# Mutating a nanobody against a Pseudonocardia HEPN domain

The target was a SAV-6107-like HEPN domain-containing protein from Pseudonocardia, possibly just one domain of it. Its site was a largely helical surface, formed by stretches near both ends of the chain, with a mix of charged and nonpolar side chains.

Target sequence: MTVHLLGQAADLLELARAVLDEKVAVPARQRARAAAHLGRLALEEIVSRLCARVGAELPRASMRSRLVVLQVLAPPEWSRSACAAWEGLSRACHRHAYELSPADAEIGALLDHVAVLLLPHARKGS

Starting nanobody: QVQLQESGGGLVQAGGSLRLSCAASGRTYSVSLMGWFRQAPGKEREFVATVISGGPITVYADFVKGRFTLSRDNAKNMVYLQMNSLKPEDTAVYYCGASRTVKGADSPESYNYWGQGTQVTVSS

Predicted complex (target, then binder):
């Protein structure tokens, strides 16, 4: 079984996981933020593609607008996972360096939402 | 680093059942997939089943045909393989694997971490 047409997003997710696994040289204090940025990039591609799959191509729309489209037109599990991941990853990206950094496990849990959106086997019955 | 420990293997009569367990520790949050492969003597490692780290989405090899069920306990970082209606052909060492990628989920080459394996022997 292979991941559907979202190969670039899958590569970004794998890279985010590699950052958390310390397989990519990133300062320890920046690890969670770096993984969160990569997760956001993956999610942006995923959400764009999911909007297209429900008939709503939105090439210039904001991420917030795309998430609203998913909430209206897509199965609830898609929009729920996408919104949870977007909110959490965005908070992680915007935290100041002196604040409590999110735990690597917190970022991992947010990336699990991204991973769920990438495996099409159970979602569409394709 | 992720460490994987299998358990639950053993000897069983044809038609019987076994439940394999895989305990994950270390940087478990770095993993996208956890799954089972098996290897019989003189054969290559063969895909059995895999599950996405955070969800209930599972993929099975065609030969499973509903006989095996993969499940996970996220709170305990455990993955389980319930094997029913076992056949002598199921005799193998069963390995737990974990991968950072969701690509190539049925390919052993895509997995970054492996356990030591647990022997399953199905007699006639």
């Amino acid at each position: 079984m292979t991941v559907h047409l979202l190969g670039q997003a899958a590569d970004l997710l794998e890279l985010a996981r590699a950052v958390l696994d310390e397989k990519v040289a990133v300062p320890a204090r920046q690890r969670a933020r770096a993984a969160a940025h990569l997760g956001r990039l993956a999610l942006e591609e995923i959400v764009s593609r999911l909007c297209a799959r429900v008939g709503a191509e939105l090439p210039r729309a904001s991420m917030r607008s795309r998430l609203v489209v998913l909430q209206v037109l897509a199965p609830p599990e898609w929009s729920r996972s996408a919104c949870a991941a977007w909110e959490g990853l965005s908070r992680a990206c915007h935290r100041h360096a002196y604040e409590l950094s999110p735990a690597d496990a917190e970022i991992g849990a947010l990336l699990d939402h991204v991973a769920v959106l990438l495996l099409p086997h159970a979602r569409k019955g394709s | 680093q992720v460490q994987l420990q299998e358990s639950g293997g053993g000897l069983v009569q044809a038609g019987g059942s076994l439940r394999l367990s895989c305990a994950a520790s270390g940087r478990t949050y770095s993993v996208s997939l956890m799954g089972w492969f098996r290897q019989a003597p003189g054969k290559e490692r063969e895909f059995v089943a895999t599950v996405i780290s955070g969800g209930p989405i599972t993929v099975y090899a065609d030969f499973v045909k509903g006989r095996f069920t993969l499940s996970r306990d996220n709170a305990k970082n455990m993955v389980y393989l319930q094997m029913n209606s076992l056949k002598p052909e199921d005799t193998a060492v069963y390995y737990c694997g974990a991968s950072r990628t969701v690509k190539g989920a049925d390919s052993p080459e895509s997995y970054n971490y492996w356990g030591q394996g647990t022997q399953v022997t199905v007699s006639s």

Numbering is sequential along each chain, not by an antibody scheme. All structures and binding changes were computed, and none was checked by experiment. Each design mutated the baseline, the best nanobody up to that point, and replaced it only if predicted to be better.

## Ser32 to Glu

Ser32, in the nanobody's CDR1, hydrogen-bonded to target Arg17. With Glu there, predicted affinity was far lower, and the starting design remained the baseline. No reliable binding pose emerged. Glutamate can pair with arginine, but this position may have lacked room for a longer side chain.

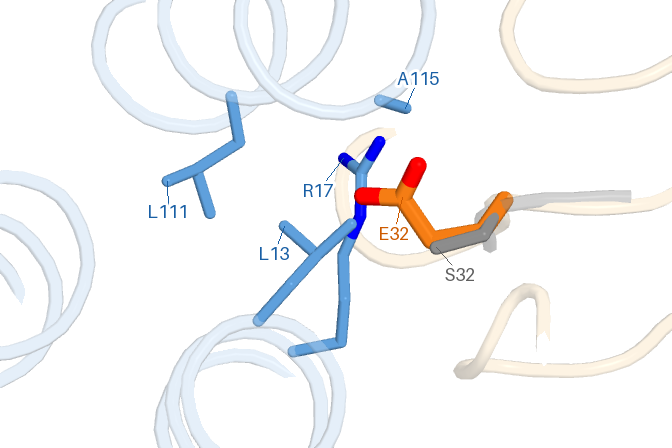
Ser32 to Glu, overlaid on the baseline pose near target Leu13 and Arg17, with the old side chain gray, the new one orange and target residues blue. In every panel, a dashed line is a polar contact in that particular model; the text counts only contacts that most of the models share.

## Leu33 to Ser, Ser53 to Glu, Lys103 to His

Leu33 had no consistent contact, and Ser53 in CDR2 grazed target Arg17 and Asp112. Lys103 in CDR3 lay against target Ala10 and formed a salt bridge with Asp11. This design was expected to be a much weaker binder. Its placement was uncertain; histidine, shorter and mostly neutral, would probably replace the lysine poorly.

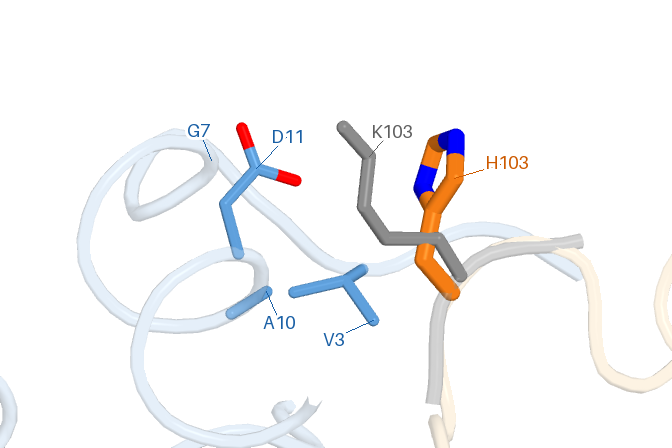
Lys103 to His, overlaid near target Ala10 and Asp11.

## Tyr29 to Arg, Val31 to Tyr, Ser53 to His

The backbones of Tyr29 and Val31 hydrogen-bonded to target Arg17, and Tyr29 also rested on target Leu20, Asp104 and Ala105. Ser53 was peripheral. Predicted affinity fell sharply, with no dependable pose. The new side chains may have distorted the CDR1 backbone that held the target's arginine.

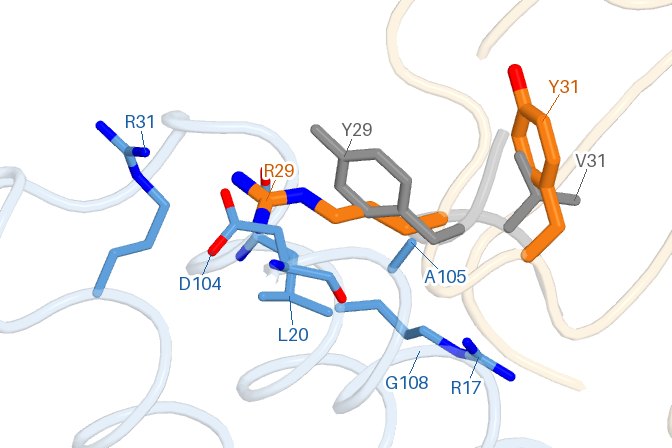
Tyr29 to Arg and Val31 to Tyr, overlaid near target Arg17, Leu20 and Asp104.

## Tyr29 to Phe, Val31 to Met, Leu33 to Ala

These mutations covered the same two partners of target Arg17 and their noncontacting neighbor, Leu33. The result was expected to be a weaker binder and was set aside. The nanobody docked differently, with none of the new residues in stable contact, suggesting that CDR1 helped set its orientation.

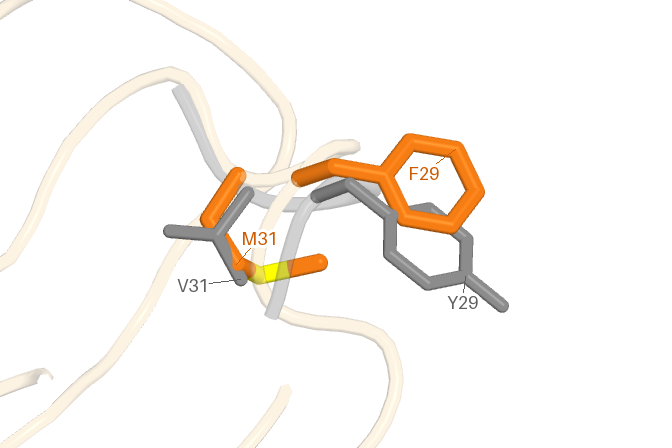
Tyr29 to Phe and Val31 to Met, with the old binder laid onto the new pose and no target residue near enough to draw.

## Ile52 to Phe

Ile52 in CDR2 sat on a nonpolar patch of target Ala115, Val116 and Leu119. This mutation alone gave a far lower predicted affinity. The complex could not be modelled reliably. Phenylalanine is also hydrophobic, so the likely problem was the size and shape of its ring.

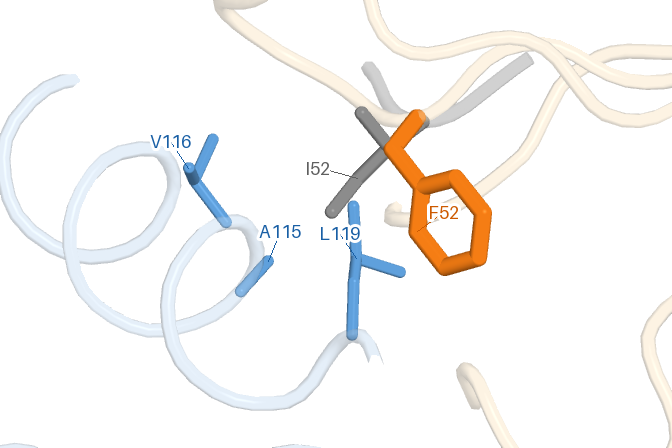
Ile52 to Phe beside target Ala115, Val116 and Leu119.

## Ser53 to His, Lys103 to Val, Tyr113 to Arg

Ser53 made only glancing contact, Lys103 paired with target Asp11, and Tyr113 in CDR3 touched and hydrogen-bonded to target Asp21. A much weaker binder was predicted. No clear pose was found, perhaps because interactions with both aspartates were disturbed at once.

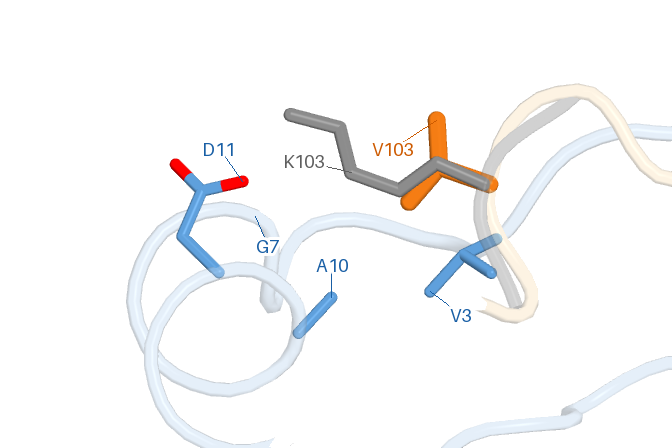
Lys103 to Val, overlaid near target Ala10 and Asp11.

## Ser32 to Arg, Ile52 to Arg, Tyr113 to Leu

Ser32 bonded to target Arg17, Ile52 covered the nonpolar patch, and Tyr113 bonded to target Asp21. Predicted affinity was again far lower, and the pose was unresolved. Plausible costs included bulky positive charges beside a target arginine and on a hydrophobic surface, plus the lost tyrosine hydroxyl.

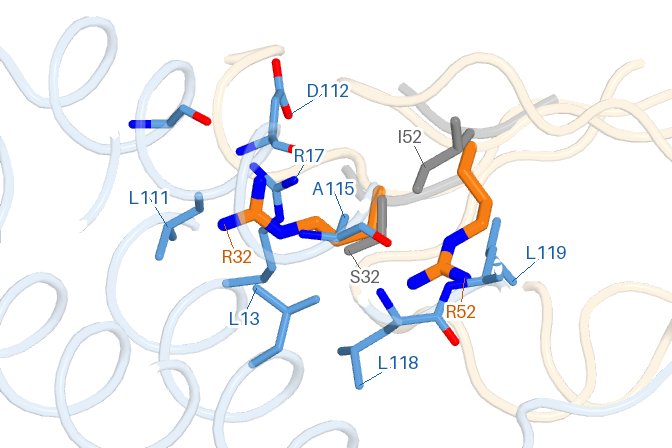
Ile52 to Arg and Ser32 to Arg, overlaid near target Arg17, Ala115 and Leu119.

## Gly55 to Arg, Arg100 to Thr, Thr101 to Leu

Gly55 brushed target Val116. In CDR3, Arg100 lay along target Arg17, Ala18 and Asp21, forming a salt bridge with the last, while Thr101 touched target Glu14. The design was expected to bind much more weakly. It had no trustworthy pose, and losing the salt bridge may have contributed.

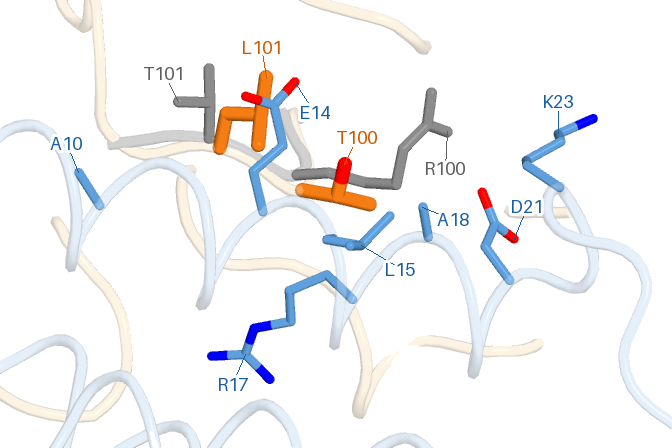
Arg100 to Thr and Thr101 to Leu, overlaid near target Glu14, Arg17 and Asp21.

## Ile57 to Pro

Ile57 in CDR2 rested against target Val116 and Leu119. With Pro, predicted affinity was higher, and this design became the baseline. Proline kept both contacts, and the nanobody's Val59 now reached target Leu119. The compact ring, which restricts backbone motion, may have settled the loop against the helix.

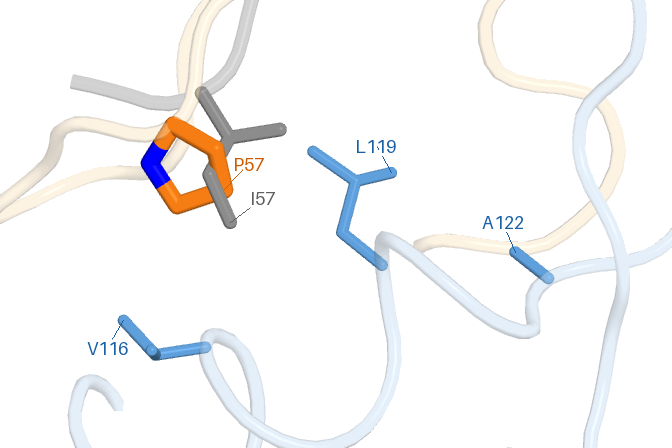
Ile57 to Pro beside target Val116 and Leu119.

## Ser30 to Val, Lys103 to Arg, Asp106 to Thr

Ser30 touched target Leu20 and Asp21, hydrogen-bonding to the latter. Lys103 paired with target Asp11, and Asp106 touched target Lys124. Predicted affinity was lower than for the Pro57 baseline.

Arg103 kept the salt bridge and added a hydrogen bond to the backbone of target Gly7, while Thr106 only grazed target Met1. Val30 kept its packing but lost the hydrogen bond, and the nanobody's Arg27 no longer packed against target Asp21. Those losses may have outweighed the gain.

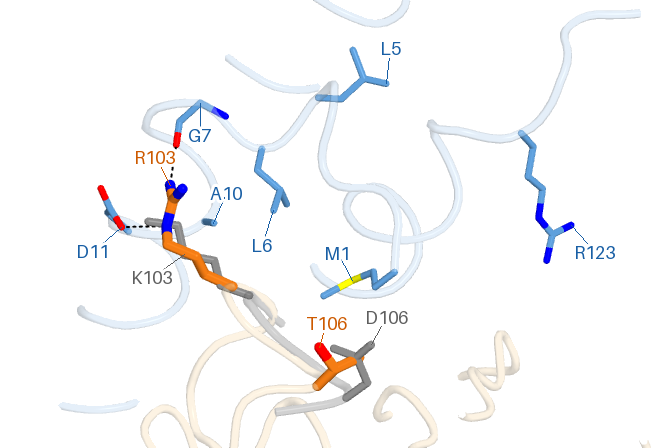
Lys103 to Arg and Asp106 to Thr near target Met1, Gly7 and Asp11.

## Ser53 to Tyr, Thr101 to Val, Lys103 to Ala

Ser53 skimmed target Asp112, Thr101 touched target Glu14, and Lys103 held target Ala10 and Asp11. This combination was expected to be a weaker binder, so the baseline stood.

Tyr53 and Val101 made the same contacts as their predecessors, but Ala103 lost the salt bridge, and Tyr113 lost its packing against target Asp21. Ile52 and Gly54 gained contact with target Asp112, and Val102 with target Leu119, apparently too little to compensate.

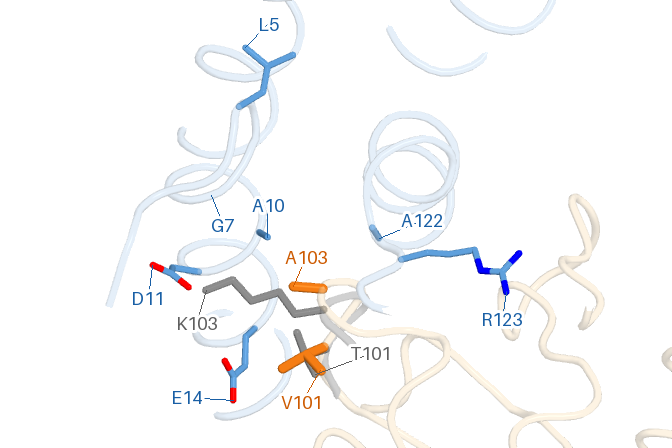
Lys103 to Ala and Thr101 to Val near target Ala10, Asp11 and Glu14.

## Ser30 to Gly, Ser53 to Arg, Val102 to Phe

Ser30 bonded to target Asp21, Ser53 lay at the edge of target Asp112, and Val102 leaned on target Leu118. Predicted affinity dropped steeply, and no convincing complex formed. Glycine removed a bonding hydroxyl, and phenylalanine may have crowded the helix.

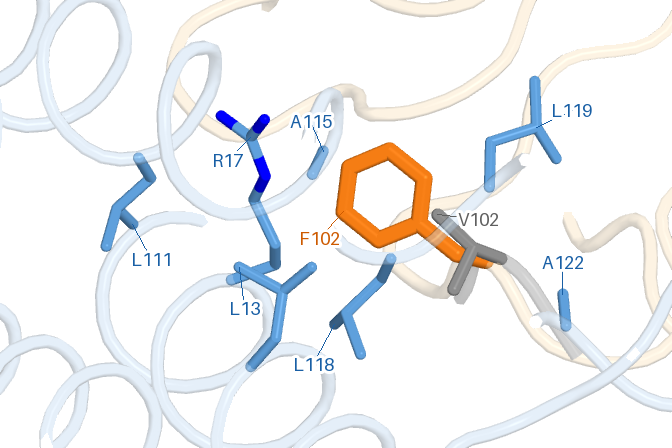
Val102 to Phe, overlaid near target Ala115, Leu118 and Leu119.

## Pro57 to Leu, Arg100 to Trp, Tyr113 to Asn

Pro57 contacted target Val116 and Leu119, while Arg100 and Tyr113 both engaged target Asp21. The variant was expected to be a far weaker binder. Its pose was uncertain. Giving up the proline while changing two partners of that aspartate probably weakened both sides of the interface.

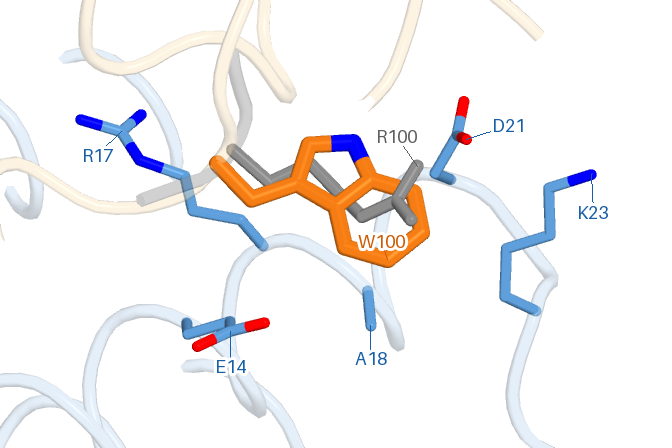
Arg100 to Trp beside target Arg17, Ala18 and Asp21.

## Arg27 to Asn, Ser30 to Leu, Ser53 to Ala

Arg27 in CDR1 formed salt bridges with target Asp21 and Glu22 and bonded to the Asp21 backbone. Ser30 bonded to the same aspartate, and Ser53 was marginal. Predicted affinity was much lower, without a credible pose. The acidic pair probably suffered from losing both a positive charge and a hydroxyl.

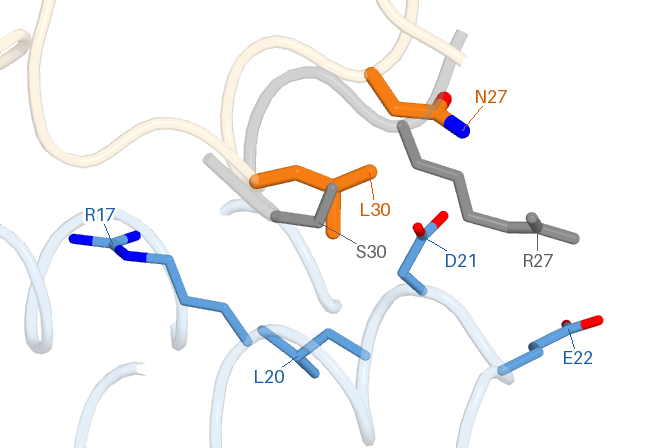
Ser30 to Leu and Arg27 to Asn near target Leu20, Asp21 and Glu22.

## Met34 to Ile, Ile52 to Val, Pro56 to Ser

Met34 had no regular target contact, Ile52 sat on target Ala115, Val116 and Leu119, and Pro56 grazed target Val116. This design was expected to be a stronger binder, and it became the baseline with Pro57 retained.

Val52 kept the patch and added target Asp112. The Gly54 backbone hydrogen-bonded to that aspartate, and Leu33 reached target Leu119. Ile34 and Ser56 gained no contacts. A smaller residue at 52 may have let CDR2 sit closer, but none of the three mutations was tested alone.

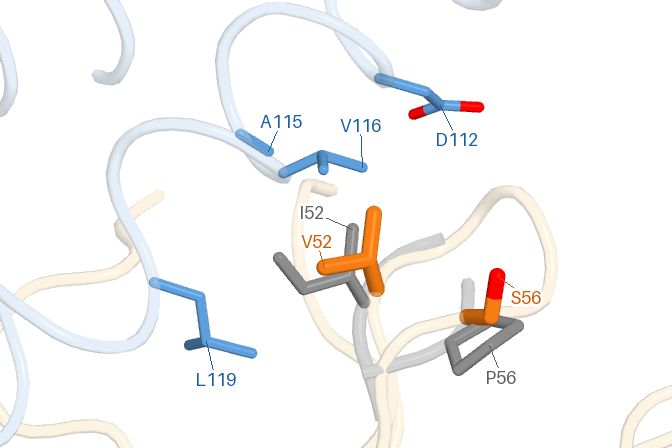
Ile52 to Val and Pro56 to Ser near target Asp112, Val116 and Leu119.

## Ser30 to Lys, Thr101 to Ile, Val102 to Phe

Ser30 bonded to target Asp21, Thr101 touched target Glu14, and Val102 now contacted target Ala115 and Leu118. Against the new baseline, predicted affinity was far lower. The nanobody could not be placed reliably, perhaps because all three replacements added bulk at existing contacts.

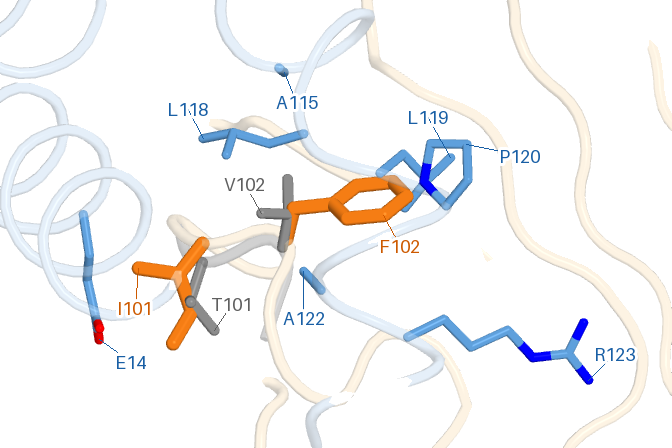
Val102 to Phe and Thr101 to Ile, overlaid near target Glu14, Ala115 and Leu118.

## Tyr29 to Phe, Val31 to Thr, Tyr113 to Met

Tyr29 and Val31 held target Arg17 through their backbones, and Tyr113 bonded to target Asp21. The expected result was a much weaker binder, leaving the baseline unchanged. No dependable pose remained. Both tyrosine hydroxyls were gone, but the contacts do not show which mutation mattered most.

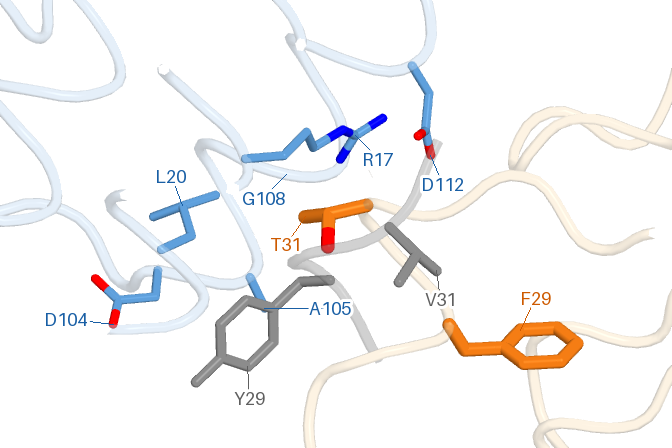
Tyr29 to Phe and Val31 to Thr, overlaid near target Arg17, Leu20 and Asp104.

## The resulting nanobody and what the target favors

The best design carried Met34 to Ile, Ile52 to Val, Pro56 to Ser and Ile57 to Pro. Its interface was modelled with confidence, and its predicted affinity was far higher than at the start.

Final sequence: QVQLQESGGGLVQAGGSLRLSCAASGRTYSVSLIGWFRQAPGKEREFVATVVSGGSPTVYADFVKGRFTLSRDNAKNMVYLQMNSLKPEDTAVYYCGASRTVKGADSPESYNYWGQGTQVTVSS

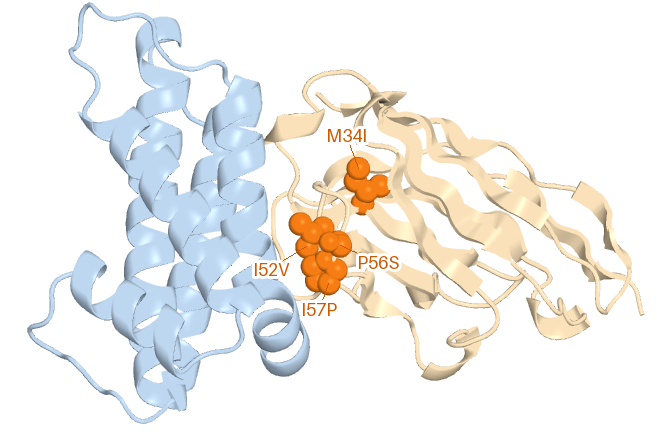
The final complex, with the target pale blue, the nanobody pale orange and side chains that differ from the start as orange spheres.

The predictions favored keeping the nanobody's polar network: positive Arg27 and Arg100 and hydroxyl-bearing Ser30 and Tyr113 around target Asp21, and a long positive side chain at 103 for target Asp11. Target Arg17 was held by a small Ser32 and the backbones of Tyr29 and Val31. In the final model, the nanobody's Asp106 also paired with target Arg123.

On the target's Ala115, Val116, Leu118 and Leu119, the predictions favored compact nonpolar partners: Val52, Pro57 and Val102, supported by Leu33 and Val59. They argued against aromatic rings at 52 or 102, long charged residues at 32, and removing partners of the target's acidic residues. Only Ser32 to Glu, Ile52 to Phe and Ile57 to Pro were tested singly, so the other preferences are inferences from contacts and combined mutations.